# Recognizing a GUN4-like domain with a helical minibinder

A tyrosine on a loop of the target, flanked in the sequence by a tryptophan and a phenylalanine, offers a binder both an aromatic face to lie against and a hydroxyl for hydrogen bonding. The target is a GUN4-like domain-containing protein from Galdieria, and the binder is an 85-residue minibinder that meets it with two helices.

Target sequence: MPISEKHINFSSVNLIQIEDLLSKQDFKAANELTYIYLLNLRKPSFNKRYWLYFTDIKILPSDKLICLDCLWNKYSDNRFGFSIQKKIWLKNSKNWNLFFQNIGWKNNNKLCRYPDEFIWNLNAPLGHLPLLNQIRGTQILKMLFEHEAFS

Starting binder: KKITTQDAWELNNRLDDVEHDPFMAFMKVMEDFRKKHGDSEETEETIEEFTEAFVDALADIHEKLVAKYPELYEKAREREDREEQ

Predicted complex (target, then binder):
């Protein structure tokens, strides 16, 4: 479900809801709640925007990012999660094009279109999920992978 | 030649790069302020207020610069690559 900027209630998403969806292998819904969870981790004064800016990532609490990643690891047989994506990024010498290709966000030099061109099950490439707004660019991903949570 | 989704994505990446250095410089100033004034509730409140103001201004400028490409604020839609449709 795409996030419409001004109609979203951000106040009710927690890790228990995300864990429940992941335990049922509803990765698409878990992915959507993951983005909202990250928006809600921002300080209340930053909640004016309905999209993540790369500056937002820098200031997110490490312990919450670690917990979120652990859930994605746990319910995907260690196939999904930001830490898995970081490992693949490093394995490809931080080359964004190779990274996007290897995790299945890019096919034939074309970015995958949300939602139908993504794979919402365990047959997806290693590191395929969660999506962190892959269309918004690489600075947000770089800030995430370089976050102290994933050091 | 028309601007594609890929072109807009690359422009957004370049704008993020331009915005990155001022943000990191700002954070350095806030860290220096913290070191000088110590760990007090007043110091942390001041840092939070200044950081909010800086980030909101930077994000507002970013939105205005890319307002022509609303697909960058939503995940990719099935219909956005008209050149292939």
């Amino acid at each position: 479900m795409p996030i419409s900027e001004k109609h979203i209630n951000f106040s009710s998403v927690n890790l228990i809801q995300i864990e429940d969806l992941l335990s049922k292998q509803d990765f698409k819904a878990a992915n959507e709640l993951t983005y909202i969870y990250l928006l809600n981790l921002r300080k209340p004064s930053f909640n004016k925007r309905y999209w993540l800016y790369f500056t937002d990532i820098k200031i997110l609490p490490s312990d919450k990012l670690i917990c979120l990643d652990c859930l994605w690891n746990k319910y995907s047989d260690n196939r999904f999660g930001f830490s898995i994506q970081k490992k693949i990024w490093l394995k490809n010498s931080k080359n964004w094009n190779l990274f996007f290709q290897n995790i299945g966000w890019k096919n034939n030099n074309k970015l995958c279109r949300y939602p139908d061109e993504f794979i919402w099950n365990l047959n997806a490439p290693l590191g395929h999920l969660p999506l962190l707004n892959q269309i918004r660019g690489t600075q947000i991903l770089k800030m995430l992978f370089e976050h102290e949570a994933f050091s | 030649k028309k601007i594609t989704t890929q072109d807009a994505w690359e422009l957004n990446n370049r704008l993020d790069d331009v915005e990155h250095d001022p943000f990191m410089a700002f954070m350095k100033v806030m860290e220096d302020f913290r070191k000088k004034h110590g760990d007090s509730e007043e110091t942390e409140e001041t840092i939070e207020e200044f950081t909010e103001a800086f980030v909101d201004a930077l994000a507002d400028i970013h939105e205005k610069l890319v307002a022509k490409y609303p697909e960058l604020y939503e995940k990719a839609r099935e219909r956005e690559d008209r050149e292939e449709q």

That tyrosine is the target's Tyr53, which the binder approaches with Glu19 from its first helix and Leu58, Ala59 and His62 from its second. In each step, a script makes one or more replacements in the running best, the best binder so far. All structures and effects described here come from computation, not experiment.

## 1. M27W

The M27W change seems to hurt predicted binding badly. The binder's Met27 only grazes the target's Ile59, and with tryptophan there the complex cannot be modelled reliably. The rigid indole may be hard to accommodate, but no contacts are available to confirm this. Met27 stays.

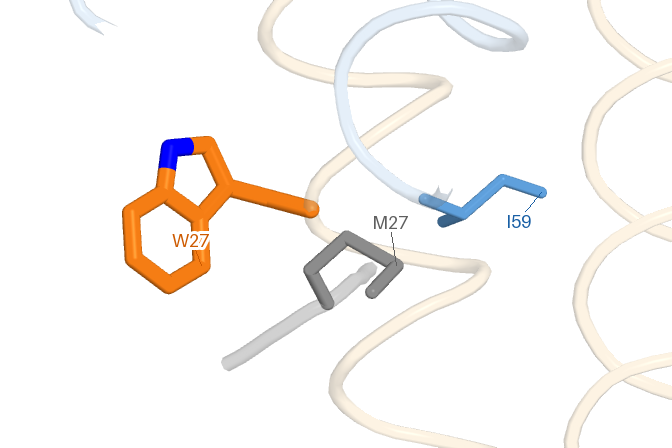
M27W laid onto the earlier pose near the target's Ile59, with the old side chain gray, the new one orange and target residues blue. The close-ups each come from a single predicted structure, whose polar contacts are dashed; some don't hold up in repeat predictions, and the text doesn't count them.

## 2. V18A

The predicted effect of V18A on binding, judged against the running best, is an improvement. Neither residue makes lasting contact with the target. The binder shifts, and its Trp9 loses packing on the target's Phe100 and Leu111, which hardly explains a gain. Alanine favors helices more than valine does, so the benefit may arise within the binder. V18A is carried forward.

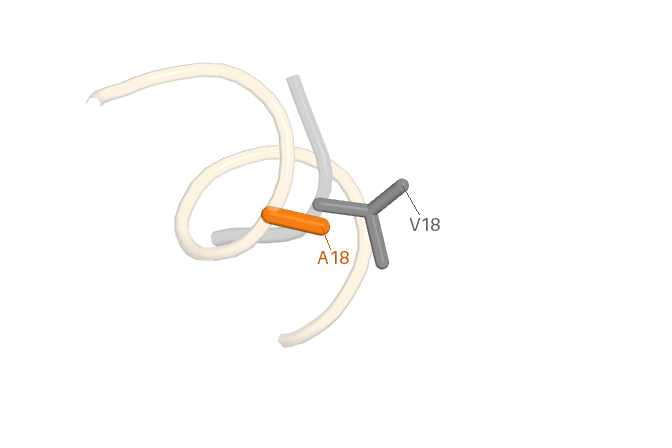
V18A, with no target residue near enough to draw.

## 3. E52D

Bottom line on E52D: much poorer predicted binding. The binder's Glu52 packs against the target's Ser45 and Phe46 and forms a salt bridge with Lys48. Aspartate, one methylene shorter, hydrogen-bonds to Ser45 and still meets Phe46, but gives up the bridge.

The binder moves, bringing Phe23 and Met24 against the target's Met143, while its Trp9 and Asn13 lose hydrogen bonds to the target backbone and its Ala59 leaves the target's Arg49. The cost may lie in this overall placement more than in any single bond. The variant is dropped.

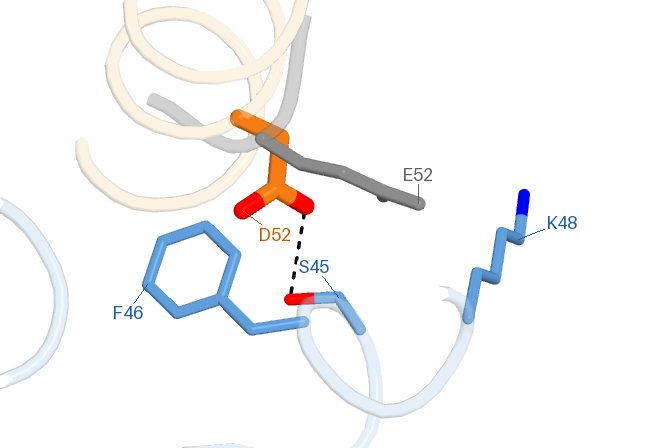
E52D beside the target's Ser45, Phe46 and Lys48.

## 4. M27L + A59H

M27L + A59H is predicted to reduce target engagement sharply. The binder's Leu27 packs against the target's Lys58, and His59 meets the same target residues as alanine did: Arg49, Trp51 and Tyr53. The pose shifts, perhaps to make room for the imidazole, though the two replacements cannot be judged separately. Neither is kept.

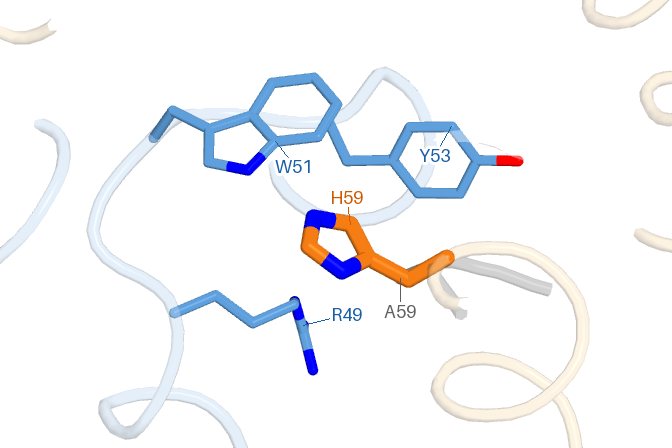
A59H beside the target's Arg49, Trp51 and Tyr53.

## 5. N13Y + R77S

The N13Y + R77S change seems to do serious harm to predicted binding. In the running best, the binder's Asn13 hydrogen-bonds to the backbone of the target's Thr138, and its Arg77 rests against the target's Tyr114. The variant yields no trustworthy arrangement. Either a bulky ring in place of the amide or the shortening at position 77 could be responsible, and both are discarded.

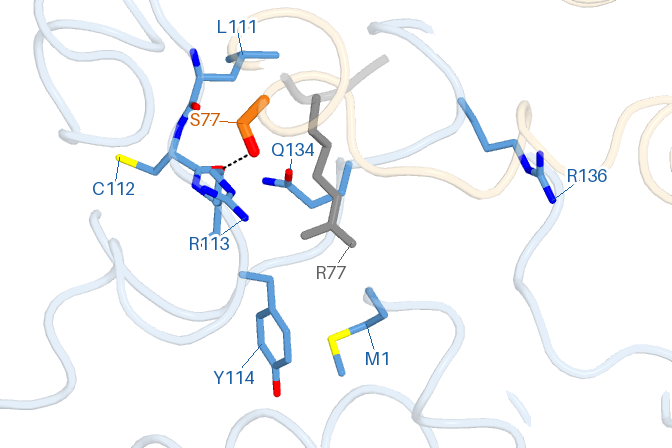
R77S with nearby target residues, including Leu111, Arg113, Tyr114 and Arg136.

## 6. M27E

The computed effect of M27E on binding, judged against the running best, is a reduction. The binder's Glu27 forms a salt bridge with the target's Lys58, but the pose shifts and its Phe23 loses contact with that lysine. The binder's Asn12 and Asp16 gain hydrogen bonds to the target backbone, and its Trp9 regains the target's Leu111. These contacts leave the decline unexplained, and show that a new ion pair is no guarantee of improvement. Methionine remains.

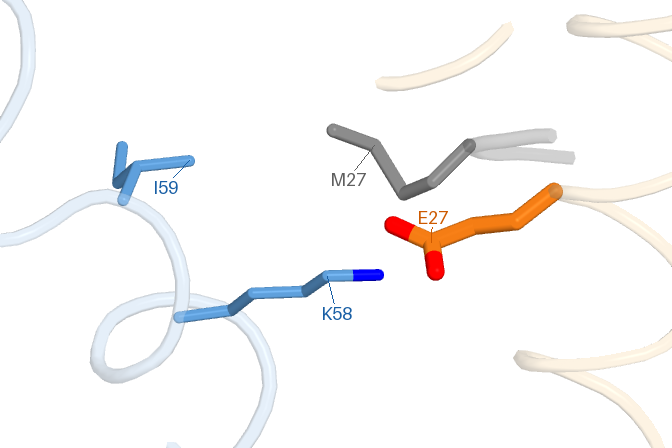
M27E beside the target's Lys58 and Ile59.

## 7. S40G

Bottom line on S40G: far poorer predicted binding. Ser40 lies in a binder loop without lasting target contact, yet the glycine variant has no dependable modelled pose. The interface offers no explanation, though added flexibility might loosen the alignment of the helices. Serine is retained.

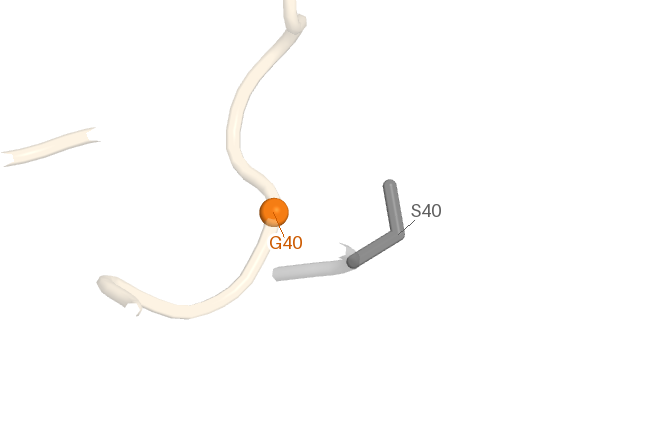
S40G laid onto the earlier pose, with no target residue close enough to show.

## 8. E52D + P70L

Predicted effect of E52D + P70L on target engagement: greatly improved relative to the running best. The binder's Asp52 has no salt bridge to the target's Lys48 and only brushes Ser45 and Phe46. Pro70 had no lasting target contact, whereas Leu70 packs against the target's Ile135. Leucine supplies a branched nonpolar surface and restores the backbone NH that proline lacks.

The binder settles differently. Its Trp9 gains the target's Trp96 and Asn97, and its Gln6 hydrogen-bonds to the target's Lys106. In exchange, Trp9 and Asn13 give up hydrogen bonds to the target backbone, and Phe23 leaves the target's Lys58.

Because E52D alone fared badly on the same background, the gain appears to depend on P70L, although leucine is never tested without the aspartate. Both replacements are carried forward.

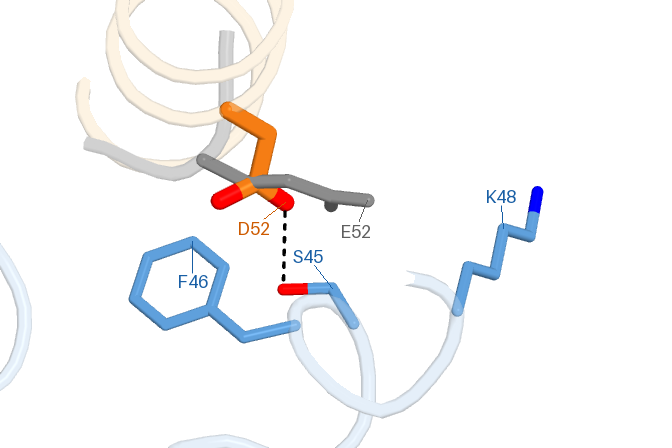
E52D beside the target's Ser45, Phe46 and Lys48.

## 9. M27E

This time the M27E change seems to do nothing to predicted binding. In the new pose, neither methionine nor glutamate keeps contact with the target, which may explain the difference from step 6. Elsewhere, the binder's Val55 meets the target's Phe46 and its Glu63 hydrogen-bonds to the target's Trp51, to no clear benefit. The running best stands.

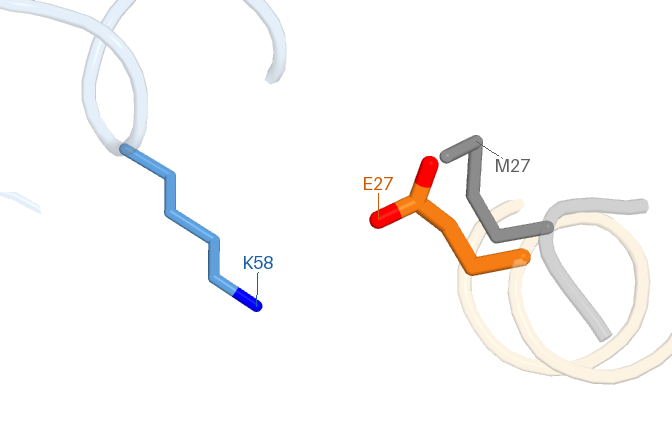
M27E with the target's Lys58.

## 10. V55H + H62V

The predicted effect of V55H + H62V on binding, judged against the running best, is a large reduction. The binder's Val55 packs against the target's Thr55, whereas His55 meets Phe46 instead. The binder's His62 lies against the target's Trp51, Tyr53 and Arg136, and the shorter valine keeps only the aromatic partners.

Nearby, the binder's Ala59 loses the target's Tyr53, and its Glu63 trades a salt bridge with the target's Arg136 for a hydrogen bond to Trp51. The fit around this aromatic loop probably suffers, but neither replacement can be singled out. Both are dropped.

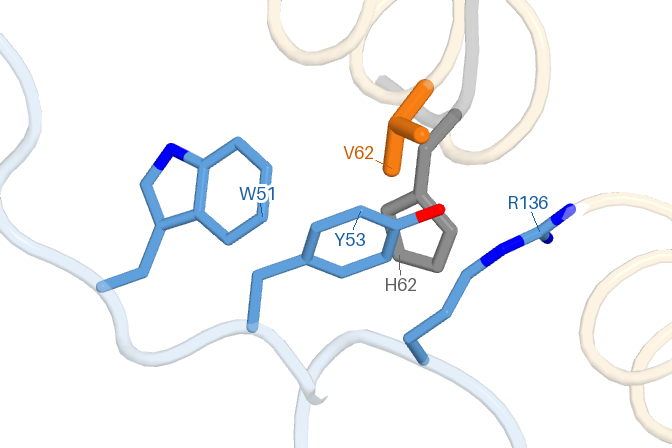
H62V beside the target's Trp51, Tyr53 and Arg136.

## 11. A59S + R77M

Bottom line on A59S + R77M: predicted binding essentially unaffected. The binder's Ser59 is small enough to keep alanine's packing on the target's Trp51 and Tyr53. Its Met77 still rests on the target's Lys110, but loses arginine's packing on Arg113 and hydrogen bond to the Leu111 backbone. Removing a positive charge from beside Arg113 may offset those losses. The pair is not adopted.

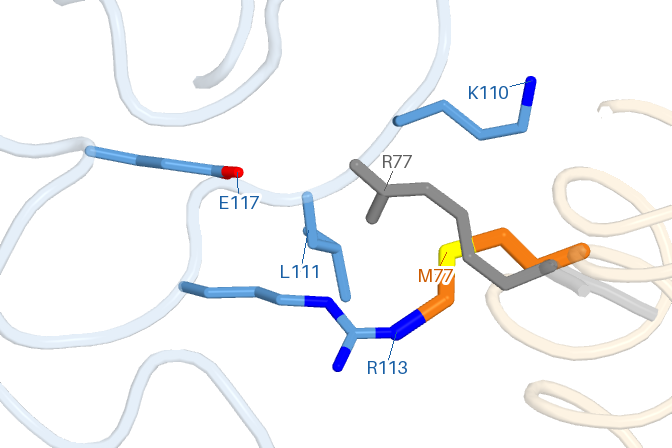
R77M among the target's Lys110, Leu111, Arg113 and Glu117.

## 12. A59K + E80K

A59K + E80K is predicted to weaken target engagement severely, and no credible pose emerges. Lysine at binder position 59 puts a long, charged chain where a methyl group met the target's Trp51 and Tyr53. At position 80, it reverses the charge of a glutamate paired with the target's Lys110. Crowding, repulsion or both could be at work, and neither replacement is kept.

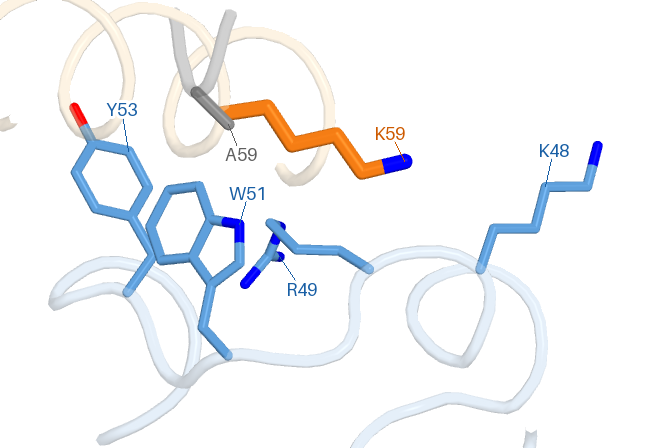
A59K laid onto the earlier pose near the target's Lys48, Arg49, Trp51 and Tyr53.

## 13. E84Q

The E84Q change seems to leave predicted binding much as it was. The binder's Glu84 forms a salt bridge with the target's Lys110, which neutral glutamine scarcely reaches. The binder's Thr5 gains a hydrogen bond to the backbone of the target's Asn109. The bridge appears dispensable, perhaps because the binder's Glu80 also pairs with that lysine. The running best is unchanged.

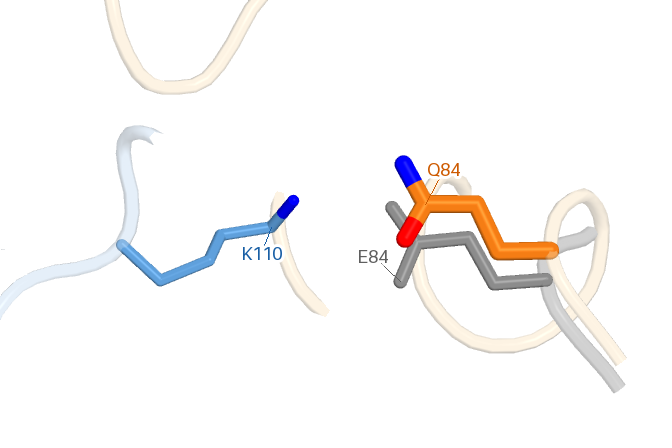
E84Q beside the target's Lys110.

## 14. R77M

The computed effect of R77M alone on binding, judged against the running best, is neutral. Methionine again keeps only the target's Lys110, while the binder's Gln6 and Glu63 gain hydrogen bonds to the target's Asn97 and Trp51, respectively. A long, uncharged side chain appears to serve about as well as arginine, which stays.

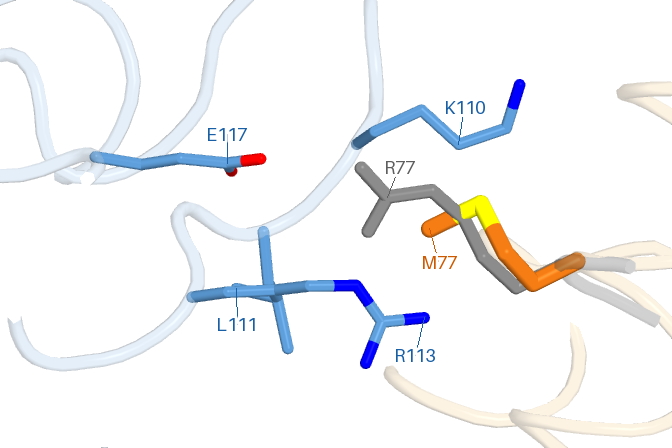
R77M with the target's Lys110, Leu111, Arg113 and Glu117.

## 15. H20A + E63W

Bottom line on H20A + E63W: little change in predicted binding. The binder's Ala20 still touches the target's Phe54 and Gln139. Its Trp63 gives up glutamate's salt bridge with the target's Arg136, but packs against that arginine and Trp51.

The binder's Val66 also gains the target's Arg136, while its Asn12 loses a hydrogen bond to the backbone of the target's Ile135. Added packing may balance the lost polar contacts. The pair is set aside.

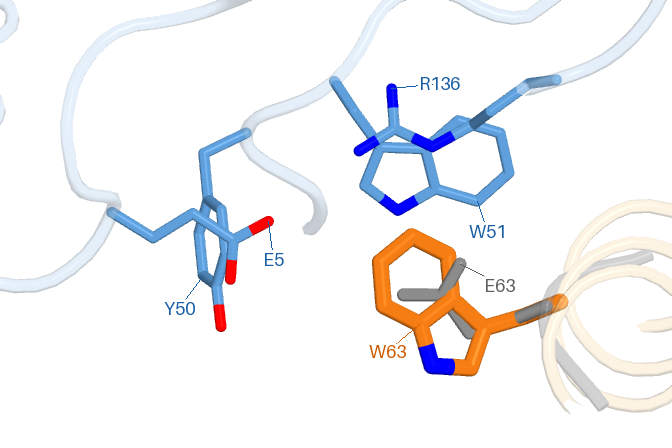
E63W near the target's Tyr50, Trp51 and Arg136.

## 16. H20S

Predicted effect of H20S on target engagement: comparable to the running best. The binder's Ser20 keeps contact with the target's Phe54 and exchanges packing on Gln139 for a hydrogen bond to it. The imidazole thus seems unnecessary, but serine offers no advantage and is not adopted.

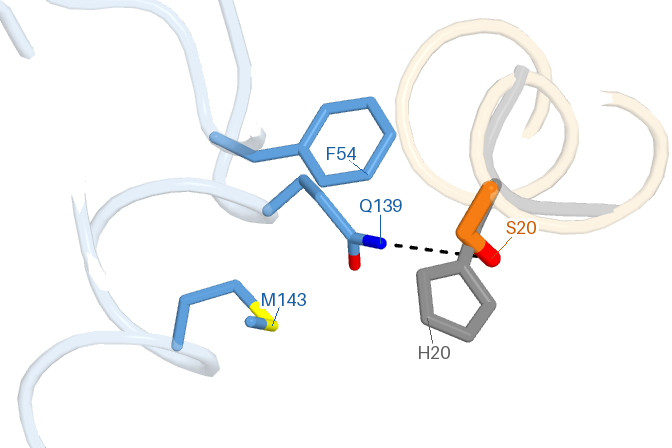
H20S beside the target's Phe54, Gln139 and Met143.

## 17. H20N + E84D

The H20N + E84D change seems to make no real difference to predicted binding. The binder's Asn20 touches the target's Phe54 but not Gln139, and its Asp84 preserves the salt bridge to the target's Lys110 despite a shorter reach. Both positions again look tolerant, and the running best holds.

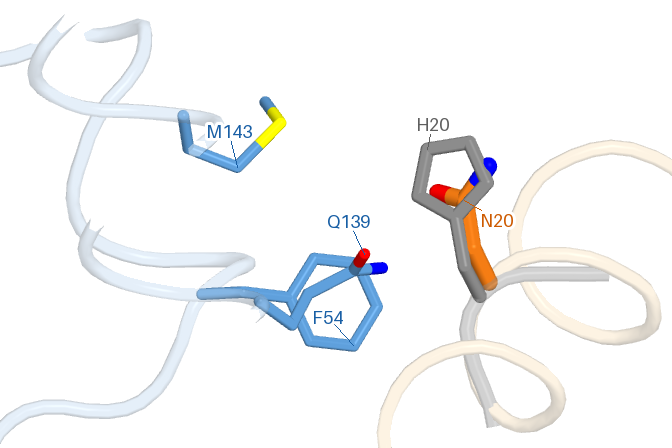
H20N with the target's Phe54, Gln139 and Met143.

## 18. A59G

The predicted effect of A59G on binding, judged against the running best, is neutral. Without its methyl group, binder position 59 makes only faint contact with the target's Trp51 and Tyr53, while the binder's Glu63 gains a hydrogen bond to Trp51. Together with the serine, histidine and lysine variants, this suggests that staying small matters more here than filling space. Alanine is retained.

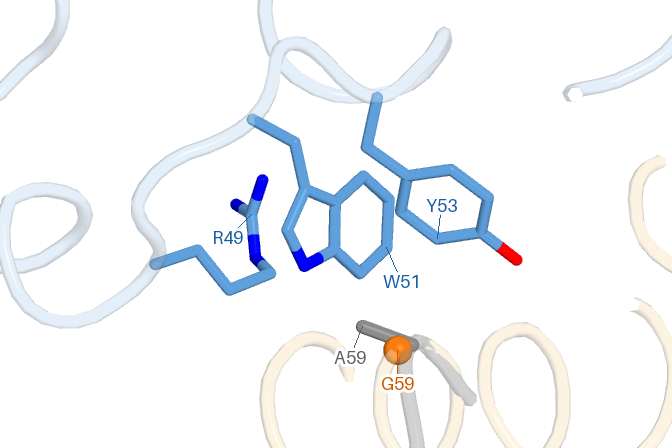
A59G beside the target's Arg49, Trp51 and Tyr53.

## 19. T5N + A59G

Bottom line on T5N + A59G: predicted binding about the same. The binder's Asn5 trades threonine's packing on the target's Lys110 for a hydrogen bond to the Asn109 backbone, and its Gly59 again skims the aromatic loop.

The binder's Gln6, His62 and Glu63 gain hydrogen bonds to the target's Asn97, Arg136 and Trp51, respectively, but its Glu80 loses the target's Lys110. These exchanges seem to cancel, and neither replacement is kept.

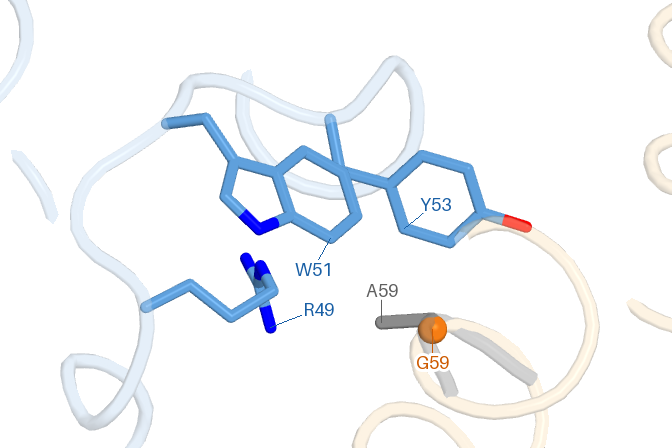
A59G with the target's Arg49, Trp51 and Tyr53.

## What the target asks of a binder

The best design overall comes from step 8 and carries V18A + E52D + P70L. Its interface is modelled with confidence, and it is predicted to bind far better than the starting binder.

Final binder: KKITTQDAWELNNRLDDAEHDPFMAFMKVMEDFRKKHGDSEETEETIEEFTDAFVDALADIHEKLVAKYLELYEKAREREDREEQ

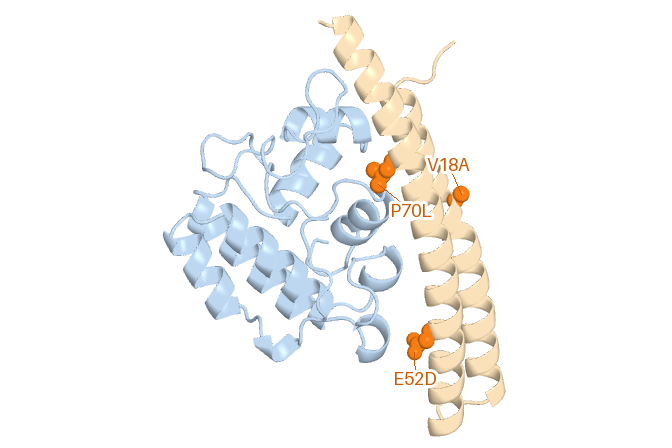
The whole final complex, with the target pale blue, the binder pale orange and the side chains that differ from the start as orange spheres.

On the binder's first helix, the predicted interface rests on a large aromatic, Trp9, against the target's Trp96, Asn97, Phe100, Lys106 and Leu111. The binder's polar Asn12 and Asp16 bond to the target backbone between Ile135 and Gln139. Its Glu19 hydrogen-bonds to the target's Tyr53, and its Phe23 covers the target's Phe54 and Thr55. These roles are read from the model, since none of these residues is replaced.

On the second helix, the predictions favor leucine at 70 against the target's Ile135, and a small residue at 59 against Trp51 and Tyr53. They favor keeping the binder's Val55 and His62, which are tested only as a pair. Binder glutamates at 63, 74 and 80 complement the target's Arg136, Arg113 and Lys110, though tryptophan at 63 is tolerated alongside H20A. Binder positions 20, 77 and 84 also allow some latitude.

Away from direct contact, the predictions favor alanine at binder position 18 and serine at 40. They argue against tryptophan at 27, aspartate at 52 without Leu70, and the N13Y + R77S pair, and they cast doubt on bulk at 59 and a positive charge at 80, each tried only in combination.